The binder covers a mostly helical surface of a bacterial BadM/Rrf2 family transcriptional regulator, where exposed aliphatic and aromatic side chains lie among lysines and acidic residues. It is a 67-residue minibinder that presents its first and third helices to this surface. Every structure here is predicted, and each verdict on binding comes from a computed assessment of the modelled interface, not from measurement.

Target sequence: MLSAKCKYGLKAMVYIARRGDKGPVLIAEIAEAENIPKKFLDVILLELKVNGMLTSKKGKGGGYQLARRPGKITVADIVRVLGGPNLAPVPCVSKLNYRPCTDCRDEQTCVIRSVMLEVRDAIAAVLENVTLEEMSNRVPAAAQVLMFDI

Starting binder sequence: SDDEDEEFRELAERIIEAKKNGGDVEELMREFLRMAKRQGSKELLEIAGFLFDDYDEEELERFLEES

Structure prediction before any mutation:
Amino acid sequence: MLSAKCKYGLKAMVYIARRGDKGPVLIAEIAEAENIPKKFLDVILLELKVNGMLTSKKGKGGGYQLARRPGKITVADIVRVLGGPNLAPVPCVSKLNYRPCTDCRDEQTCVIRSVMLEVRDAIAAVLENVTLEEMSNRVPAAAQVLMFDI
Amino acid sequence: SDDEDEEFRELAERIIEAKKNGGDVEELMREFLRMAKRQGSKELLEIAGFLFDDYDEEELERFLEES
Repeated sequence: MLSAKCKYGLKAMVYIARRGDKGPVLIAEIAEAENIPKKFLDVILLELKVNGMLTSKKGKGGGYQLARRPGKITVADIVRVLGGPNLAPVPCVSKLNYRPCTDCRDEQTCVIRSVMLEVRDAIAAVLENVTLEEMSNRVPAAAQVLMFDI
Repeated sequence: SDDEDEEFRELAERIIEAKKNGGDVEELMREFLRMAKRQGSKELLEIAGFLFDDYDEEELERFLEES
């Protein structure tokens, strides 16, 4: 399941990417535009910065901006920084933060784990093949319907 | 306040760096919880779940009571 932390982080990264090369984006601007509590966003943006996804500039005209071009950042890159174990459907299939399930006795013979490894790999394959640039430019299916009704 | 916001950000950044680099997260967690308690901020206690995501809510409450 995608965590709220990871969802907020993706929303913030898309917002920053859509601002393009118009300079750093203030936290308050992102928080207001995306309806994210400001201090939660503070933590998320700091984590992205420490992990090389964002840079920050202090003072007037400051804020956050992408550390790399949006075409060079995958959705998987962002999700791994913010919520690696939350991508795996159960802990025993997490590549980044593996943990045995509390009720699992033998992982080698667990048929549930066998299926959930396939689920994890399918999720990873999708997210590794979508860039921040592509995601930020997508037109959702509902918006496509509205465009055709003109 | 601006001073309290800066204290929060500086400590949060230290926590995040420690998590990445394998530093002493437990002592920084105690510092964070003491700061949240001193400021009387329920919001900071909720944010602890984002910062200390390898601890459940009961574990965090125990650390808060010990602080």

Mutations are always in the binder. Each mutant is built on and compared with the reference, the best design up to that point, which is initially the starting binder.

The first mutant is Lys20Glu + Glu43Asn + Phe50Leu. Lys20 hydrogen-bonds to the backbone of target Val50, Glu43 rests against target Lys39, and Phe50 lies among target Lys5, Tyr8, Phe40 and Ile44. Predicted binding is reduced. Glu20 loses the hydrogen bond, Asn43 makes no lasting contact, and Leu50 reaches target Val43 but gives up Tyr8 and Ile44. Leucine may be too small for this partly aromatic site, although any of these losses could contribute.

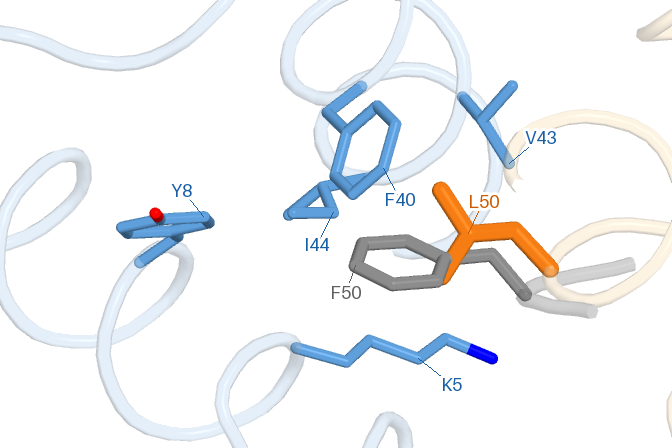
Phe50Leu is shown with the old side chain in gray, the new one in orange, and target Lys5, Tyr8, Phe40, Val43 and Ile44 in blue. Throughout, dashed lines are the polar contacts of just the one model drawn; only those that persist from model to model count as bonds in the text.

Leu51Gln + Asp53Val alters a helix 3 leucine that touches target Val43 and a loop aspartate that pairs with target Lys5. This mutant ranks lower. Gln51 contacts target Phe40 and Val43 and makes a backbone hydrogen bond with Lys5, but the salt bridge is gone and binder Phe50 separates from target Tyr8 and Ile44. A polar side chain at 51 may unsettle the hydrophobic packing next to it.

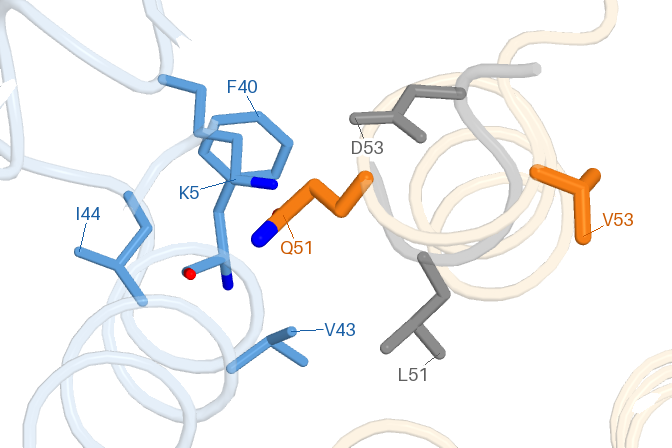
Leu51Gln + Asp53Val is shown near target Lys5, Phe40, Val43 and Ile44.

In Glu43Asp + Phe50Pro, the residues replaced are the glutamate against target Lys39 and the phenylalanine beside target Tyr8 and Phe40. The design is predicted to bind far more weakly. Asp43 falls away from the target, and Pro50 only grazes Lys5. Proline removes the aromatic surface and, lacking a backbone NH, probably distorts helix 3 as well.

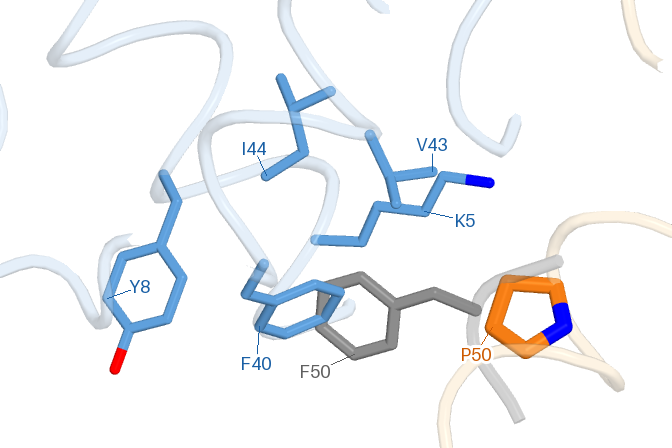
Phe50Pro is shown with target Lys5, Tyr8, Phe40, Val43 and Ile44.

Phe8Tyr + Ala12Met + Leu44Ile involves both helices. Phe8 sits against target Lys39, Asp42 and Val43, Ala12 brushes target Leu46, and Leu44 touches target Lys39. The combination ranks lower. Met12 gains a firmer contact with Leu46, but Tyr8 and Ile44 disengage, and the salt bridges from binder Asp5 and Arg9 to target Lys39 and Asp42 disappear. The start of helix 1 seems to be displaced, whether by the added hydroxyl or the bulkier methionine.

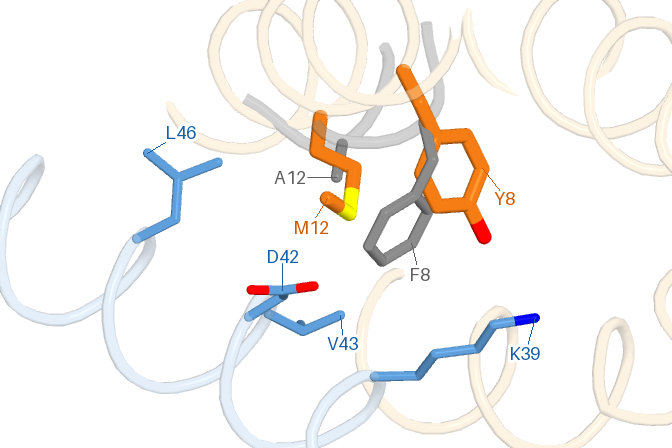
Phe8Tyr + Ala12Met is shown with target Lys39, Asp42, Val43 and Leu46.

Glu43Met + Leu44Trp replaces two helix 3 neighbors that both lean on target Lys39. Weaker binding is predicted. Met43 shifts to target Phe40, while Trp44 finds no stable partner. The larger hydrophobic side chains thus abandon the lysine, and an acidic group near its positive charge is also removed.

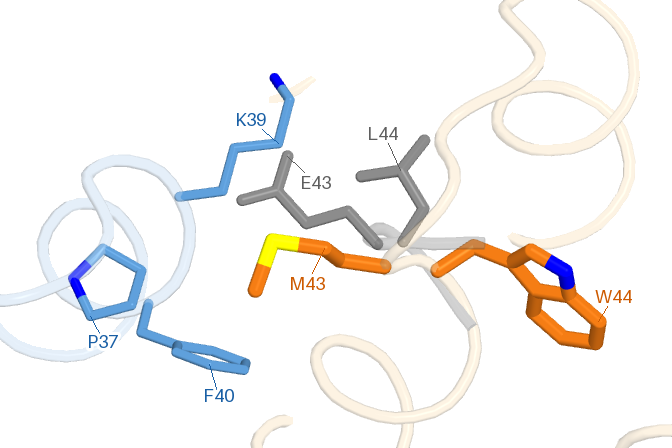
Glu43Met + Leu44Trp is shown with target Pro37, Lys39 and Phe40.

Lys19Asp + Glu43Gln changes a lysine lying close to the like-charged target Lys5, along with the glutamate against target Lys39. Predicted binding is reduced. Asp19 forms no persistent contact, and Gln43 still touches Lys39. Elsewhere, binder Phe50 loses target Tyr8 and binder Asp53 loses its salt bridge. Any relief of repulsion is apparently outweighed, perhaps by these losses or by neutralizing position 43.

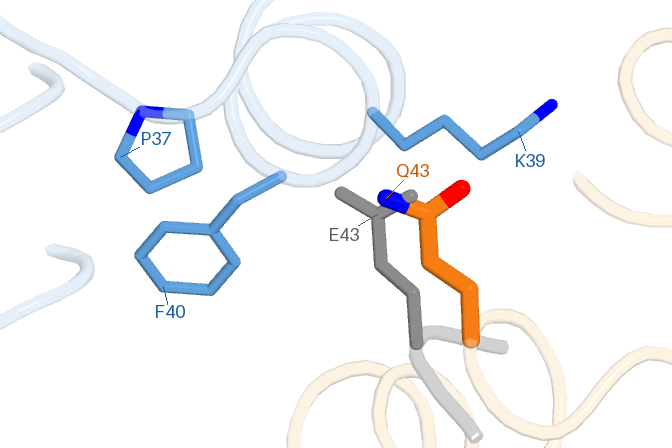
Glu43Gln is shown with target Pro37, Lys39 and Phe40.

Phe8Ile + Glu43Gln pairs the same glutamine with replacement of the ring that contacts target Lys39, Asp42 and Val43. This design ranks far lower. Gln43 keeps its contact, but Ile8 has no regular partner, and binder Asp5 and Leu44 both lose target Lys39. The drop is larger than in the previous Gln43 mutant, which suggests that a shorter, branched side chain cannot stand in for Phe8.

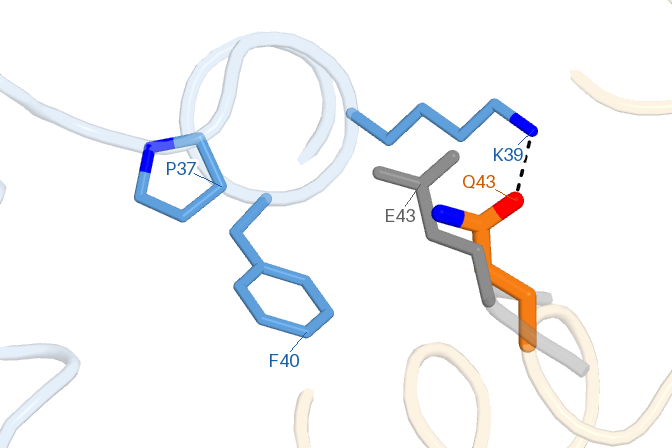
Glu43Gln is shown beside target Pro37, Lys39 and Phe40.

The next mutant is Arg9Trp + Glu13Asn + Ile47Leu. Arg9 forms a salt bridge with target Asp42 while lying near the positive Lys38, Glu13 touches target Leu46, and Ile47 contacts target Lys39 and Phe40. It is predicted to bind more weakly. Trp9 lies against Asp42 and Leu46, Asn13 keeps Leu46, and Leu47 adds target Val43. However, binder Leu44 and Glu46 lose their contacts, so the altered shape at 47 may shift helix 3.

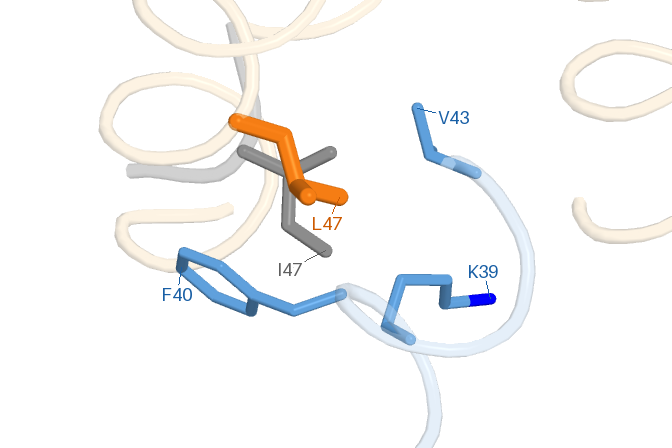
Ile47Leu is shown with target Lys39, Phe40 and Val43.

Ile16Val + Lys20His falls in the later part of helix 1, where Ile16 contacts target Leu46, Glu47 and Val50, and Lys20 hydrogen-bonds to the Val50 backbone. Predicted binding is improved, and this mutant becomes the reference. Val16 retains the same partners with a smaller side chain. His20 lies against target Val50 and Asn51 and hydrogen-bonds to the latter. A compact, polar ring plausibly suits this mixed surface, although the two mutations cannot be separated.

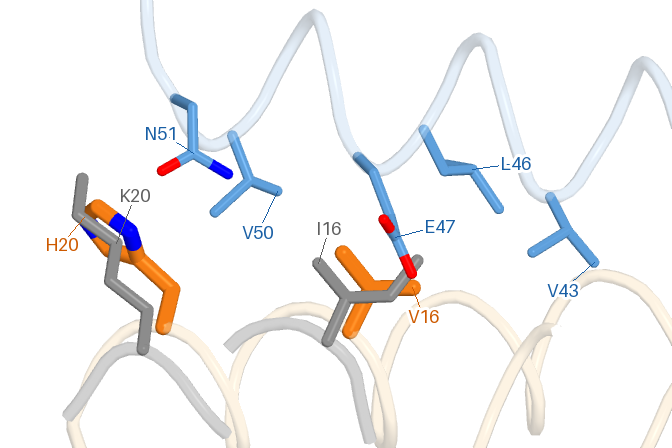
Ile16Val + Lys20His is shown with target Val43, Leu46, Glu47, Val50 and Asn51.

Arg9Leu + Glu13Gln + Gly23Glu follows. Arg9 lies between target Asp42 and Lys38, Glu13 touches target Leu46 and in this reference pairs with Lys49, and Gly23 is in a loop with no regular target contact. The mutant ranks higher and is carried forward. Leu9 rests against Asp42, Gln13 keeps Leu46, Glu23 stays clear, and binder Phe50 gains target Ala4. The salt bridges at 9 and 13 therefore appear dispensable, and removing the repulsion from Lys38 may help.

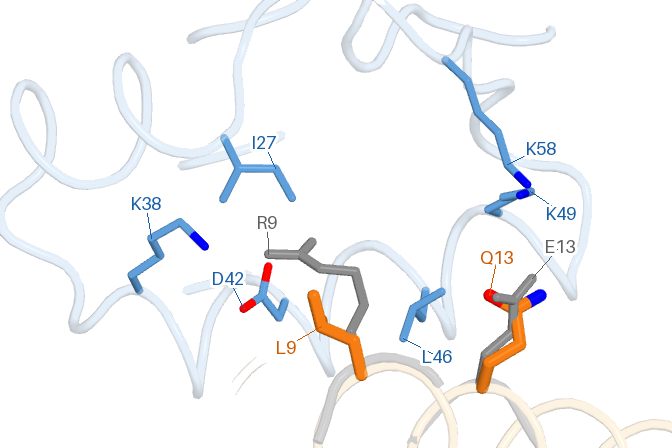
Arg9Leu + Glu13Gln is shown with target Lys38, Asp42, Leu46 and Lys49.

Asp5Tyr + Val16Phe + His20Phe places aromatic rings along helix 1. Asp5 pairs with target Lys39, Val16 contacts target Leu46, Glu47 and Val50, and His20 hydrogen-bonds to target Asn51. Predicted binding is greatly reduced. Tyr5 hydrogen-bonds to target Asp42 and Phe16 adds Val43, but Phe20 cannot keep the bond to Asn51. Binder Phe8 loses target Lys39 and Asp42, and Leu9 also leaves Asp42, suggesting that the added bulk levers the helix out of position.

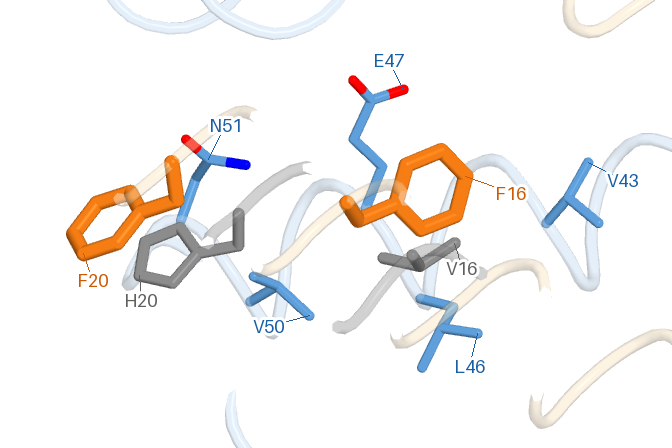
Val16Phe + His20Phe is shown with target Val43, Leu46, Glu47, Val50 and Asn51.

In Phe50Trp + Asp53Pro, the outgoing phenylalanine contacts target Ala4, Lys5, Tyr8, Phe40 and Ile44, and the aspartate pairs with target Lys5. The mutant is predicted to bind more tightly and becomes the reference. Trp50 keeps these partners except Ala4, though without the backbone hydrogen bond to Lys5, and Pro53 does not engage the target. The contacts alone do not explain the gain. The broader indole may fill the site better, or proline may stiffen the loop.

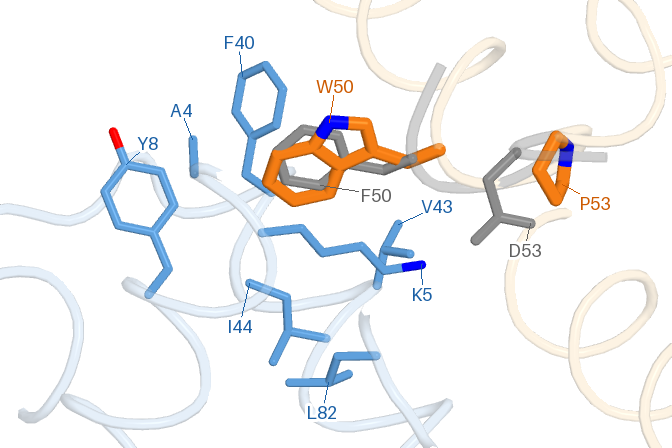
Phe50Trp + Asp53Pro is shown with target Ala4, Lys5, Tyr8, Phe40 and Ile44.

Phe8Tyr + Val16Tyr changes the ring against target Lys39, Asp42 and Val43 and the valine against target Leu46, Glu47 and Val50. It ranks far lower. Both tyrosines retain these contacts and add hydrogen bonds, Tyr8 to Asp42 and Tyr16 to Glu47. Yet binder Lys19 loses the salt bridge it makes with Glu47 in the reference, and His20 leaves target Val50. As with Phe16, a large ring at 16 may crowd the interface.

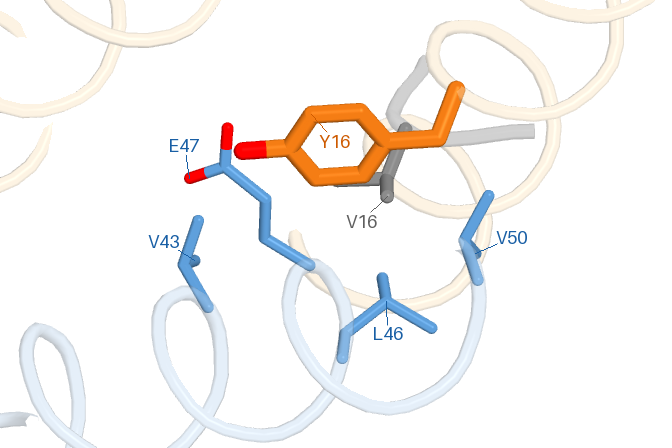
Val16Tyr is shown with target Val43, Leu46, Glu47 and Val50.

Phe8Gln + Leu51Lys puts polar side chains in place of two hydrophobic residues that both touch target Val43. Far weaker binding is predicted. No reliable arrangement of the complex emerges, so new contacts cannot be assigned. Losing nonpolar cover for Val43 from both helices is a plausible cause.

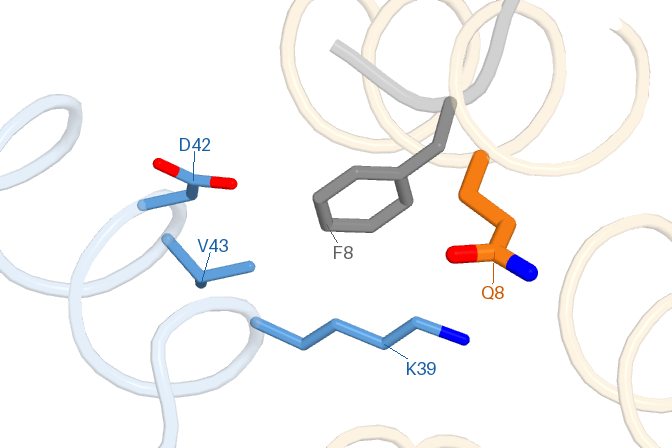
Phe8Gln is shown with target Lys39, Asp42 and Val43.

Glu17Asp + Glu46Lys alters a glutamate that skims target Val50 and another that rests against target Phe40. Predicted binding is essentially unchanged, and the reference stays. Both replacements keep those contacts, although binder Gln13 loses target Leu46. Tolerance of a charge reversal suggests that position 46 contributes through its aliphatic stem more than its charged tip.

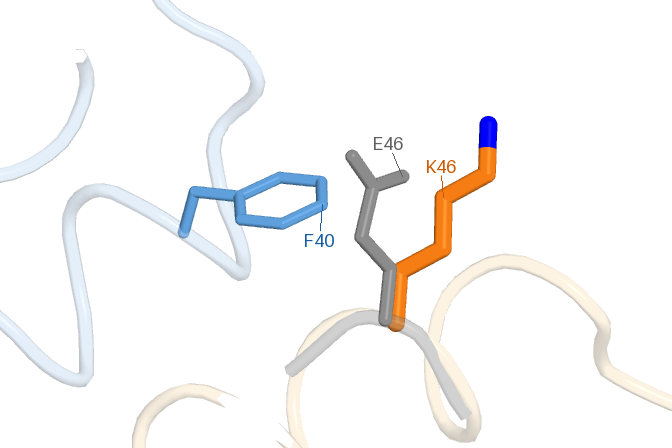
Glu46Lys is shown with target Phe40.

Phe8Tyr + Val16Ser returns to the ring beside target Lys39 and the valine among target Leu46, Glu47 and Val50. The mutant ranks lower. Tyr8 keeps the phenylalanine's partners and hydrogen-bonds to the Lys39 backbone, whereas Ser16 retains only Val50. Serine is probably too small and polar to cover this patch, though a cost from Tyr8 cannot be excluded.

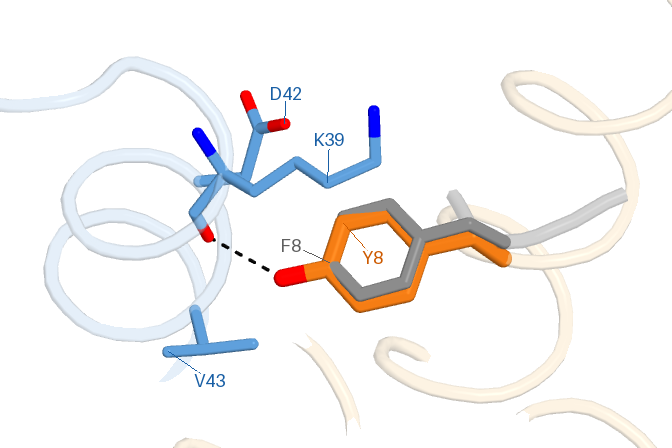
Phe8Tyr is shown with target Lys39, Asp42 and Val43.

In Glu43Trp + Trp50Tyr, the original glutamate contacts target Lys39 and Phe40, and the original tryptophan lies among target Lys5, Tyr8, Phe40 and Ile44. Predicted binding is sharply reduced. Trp43 trades Lys39 for target Pro37, and Tyr50 loses Tyr8 and Ile44. Aromatic character alone seems insufficient at 50, where a hydroxyl may be poorly accommodated, but the change at 43 could share the cost.

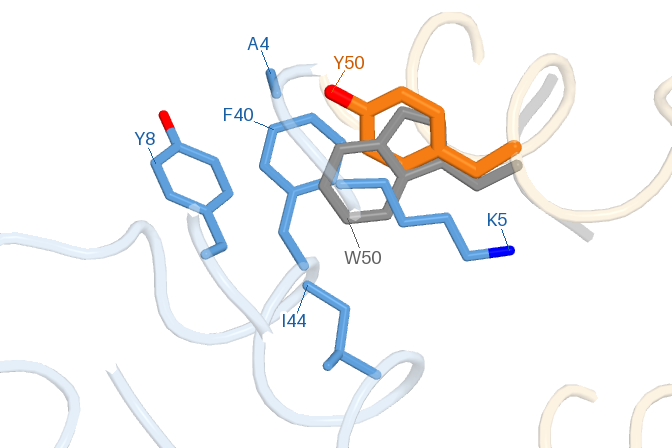
Trp50Tyr is shown with target Ala4, Lys5, Tyr8, Phe40 and Ile44.

Phe8Ala + Glu43Leu removes the ring against target Lys39, Asp42 and Val43 and the acid beside Lys39 and Phe40. This design is predicted to bind much more weakly. Leu43 preserves the glutamate's contacts, but Ala8 no longer reaches the target. Binder Lys19, Leu44 and Trp50 lose target Glu47, Lys39 and Tyr8, respectively, consistent with Phe8 helping to seat the whole binder.

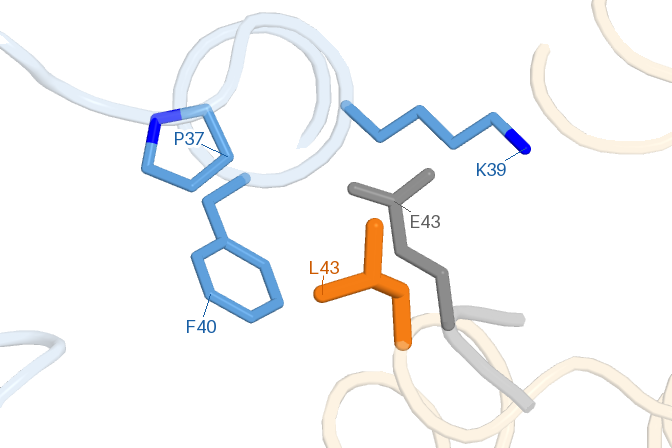
Glu43Leu is shown with target Pro37, Lys39 and Phe40.

Val16Leu + Lys19Gln + Glu46Asp changes the valine against target Leu46, Glu47 and Val50, the lysine paired with Glu47, and the glutamate on target Phe40. It ranks about level with the reference, which is retained. Leu16 keeps Leu46 and Glu47 but not Val50, Gln19 disengages, and Asp46 still touches Phe40. Another modest aliphatic residue thus seems acceptable at 16, and the Lys19 salt bridge appears to add little.

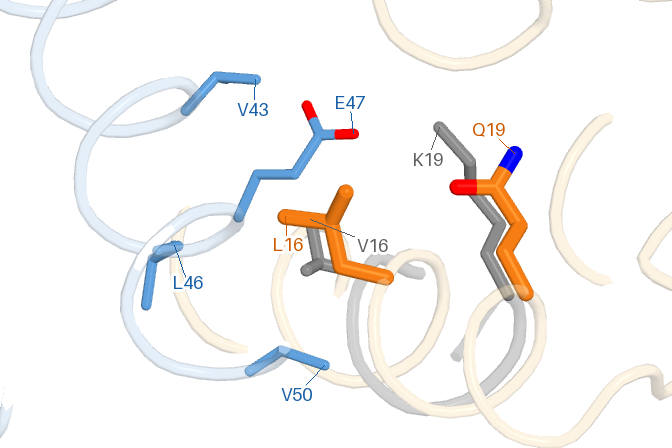
Val16Leu + Lys19Gln is shown with target Val43, Leu46, Glu47 and Val50.

The best design overall is Arg9Leu + Glu13Gln + Ile16Val + Lys20His + Gly23Glu + Phe50Trp + Asp53Pro. It ranks far higher than the starting binder, and its interface is predicted with confidence.

Final binder sequence: SDDEDEEFLELAQRIVEAKHNGEDVEELMREFLRMAKRQGSKELLEIAGWLFPDYDEEELERFLEES

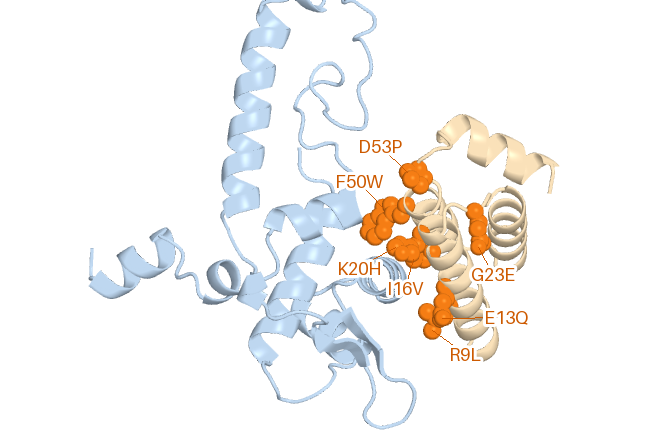
The final complex is shown with the target in pale blue, the binder in pale orange, and side chains that differ from the start as orange spheres.

The predictions favor a binder that covers this target's hydrophobic patches with closely fitted side chains, although every inference rests on combined mutations. Binder position 8 favors phenylalanine against target Lys39, Asp42 and Val43. Position 50 favors tryptophan, or otherwise phenylalanine, reaching target Tyr8, Phe40 and Ile44. Position 16 suits a modest aliphatic residue such as valine or leucine against target Leu46 and Glu47, with histidine at 20 beside target Val50 and Asn51. On helix 3, the favored designs retain Glu43, Leu44 and Ile47 around target Lys39 and Phe40, and Leu51 on target Val43.

Salt bridges from binder positions 9, 13, 19 and 53 appear expendable, and position 46 accepts either charge. The predictions disfavor smaller or polar replacements at 8, aromatic rings or serine at 16, leucine, proline or tyrosine at 50, and polar residues at 51. Every mutant that replaces Glu43 also ranks lower. Added bulk and new hydrogen bonds bring no predicted advantage when the existing packing is disturbed.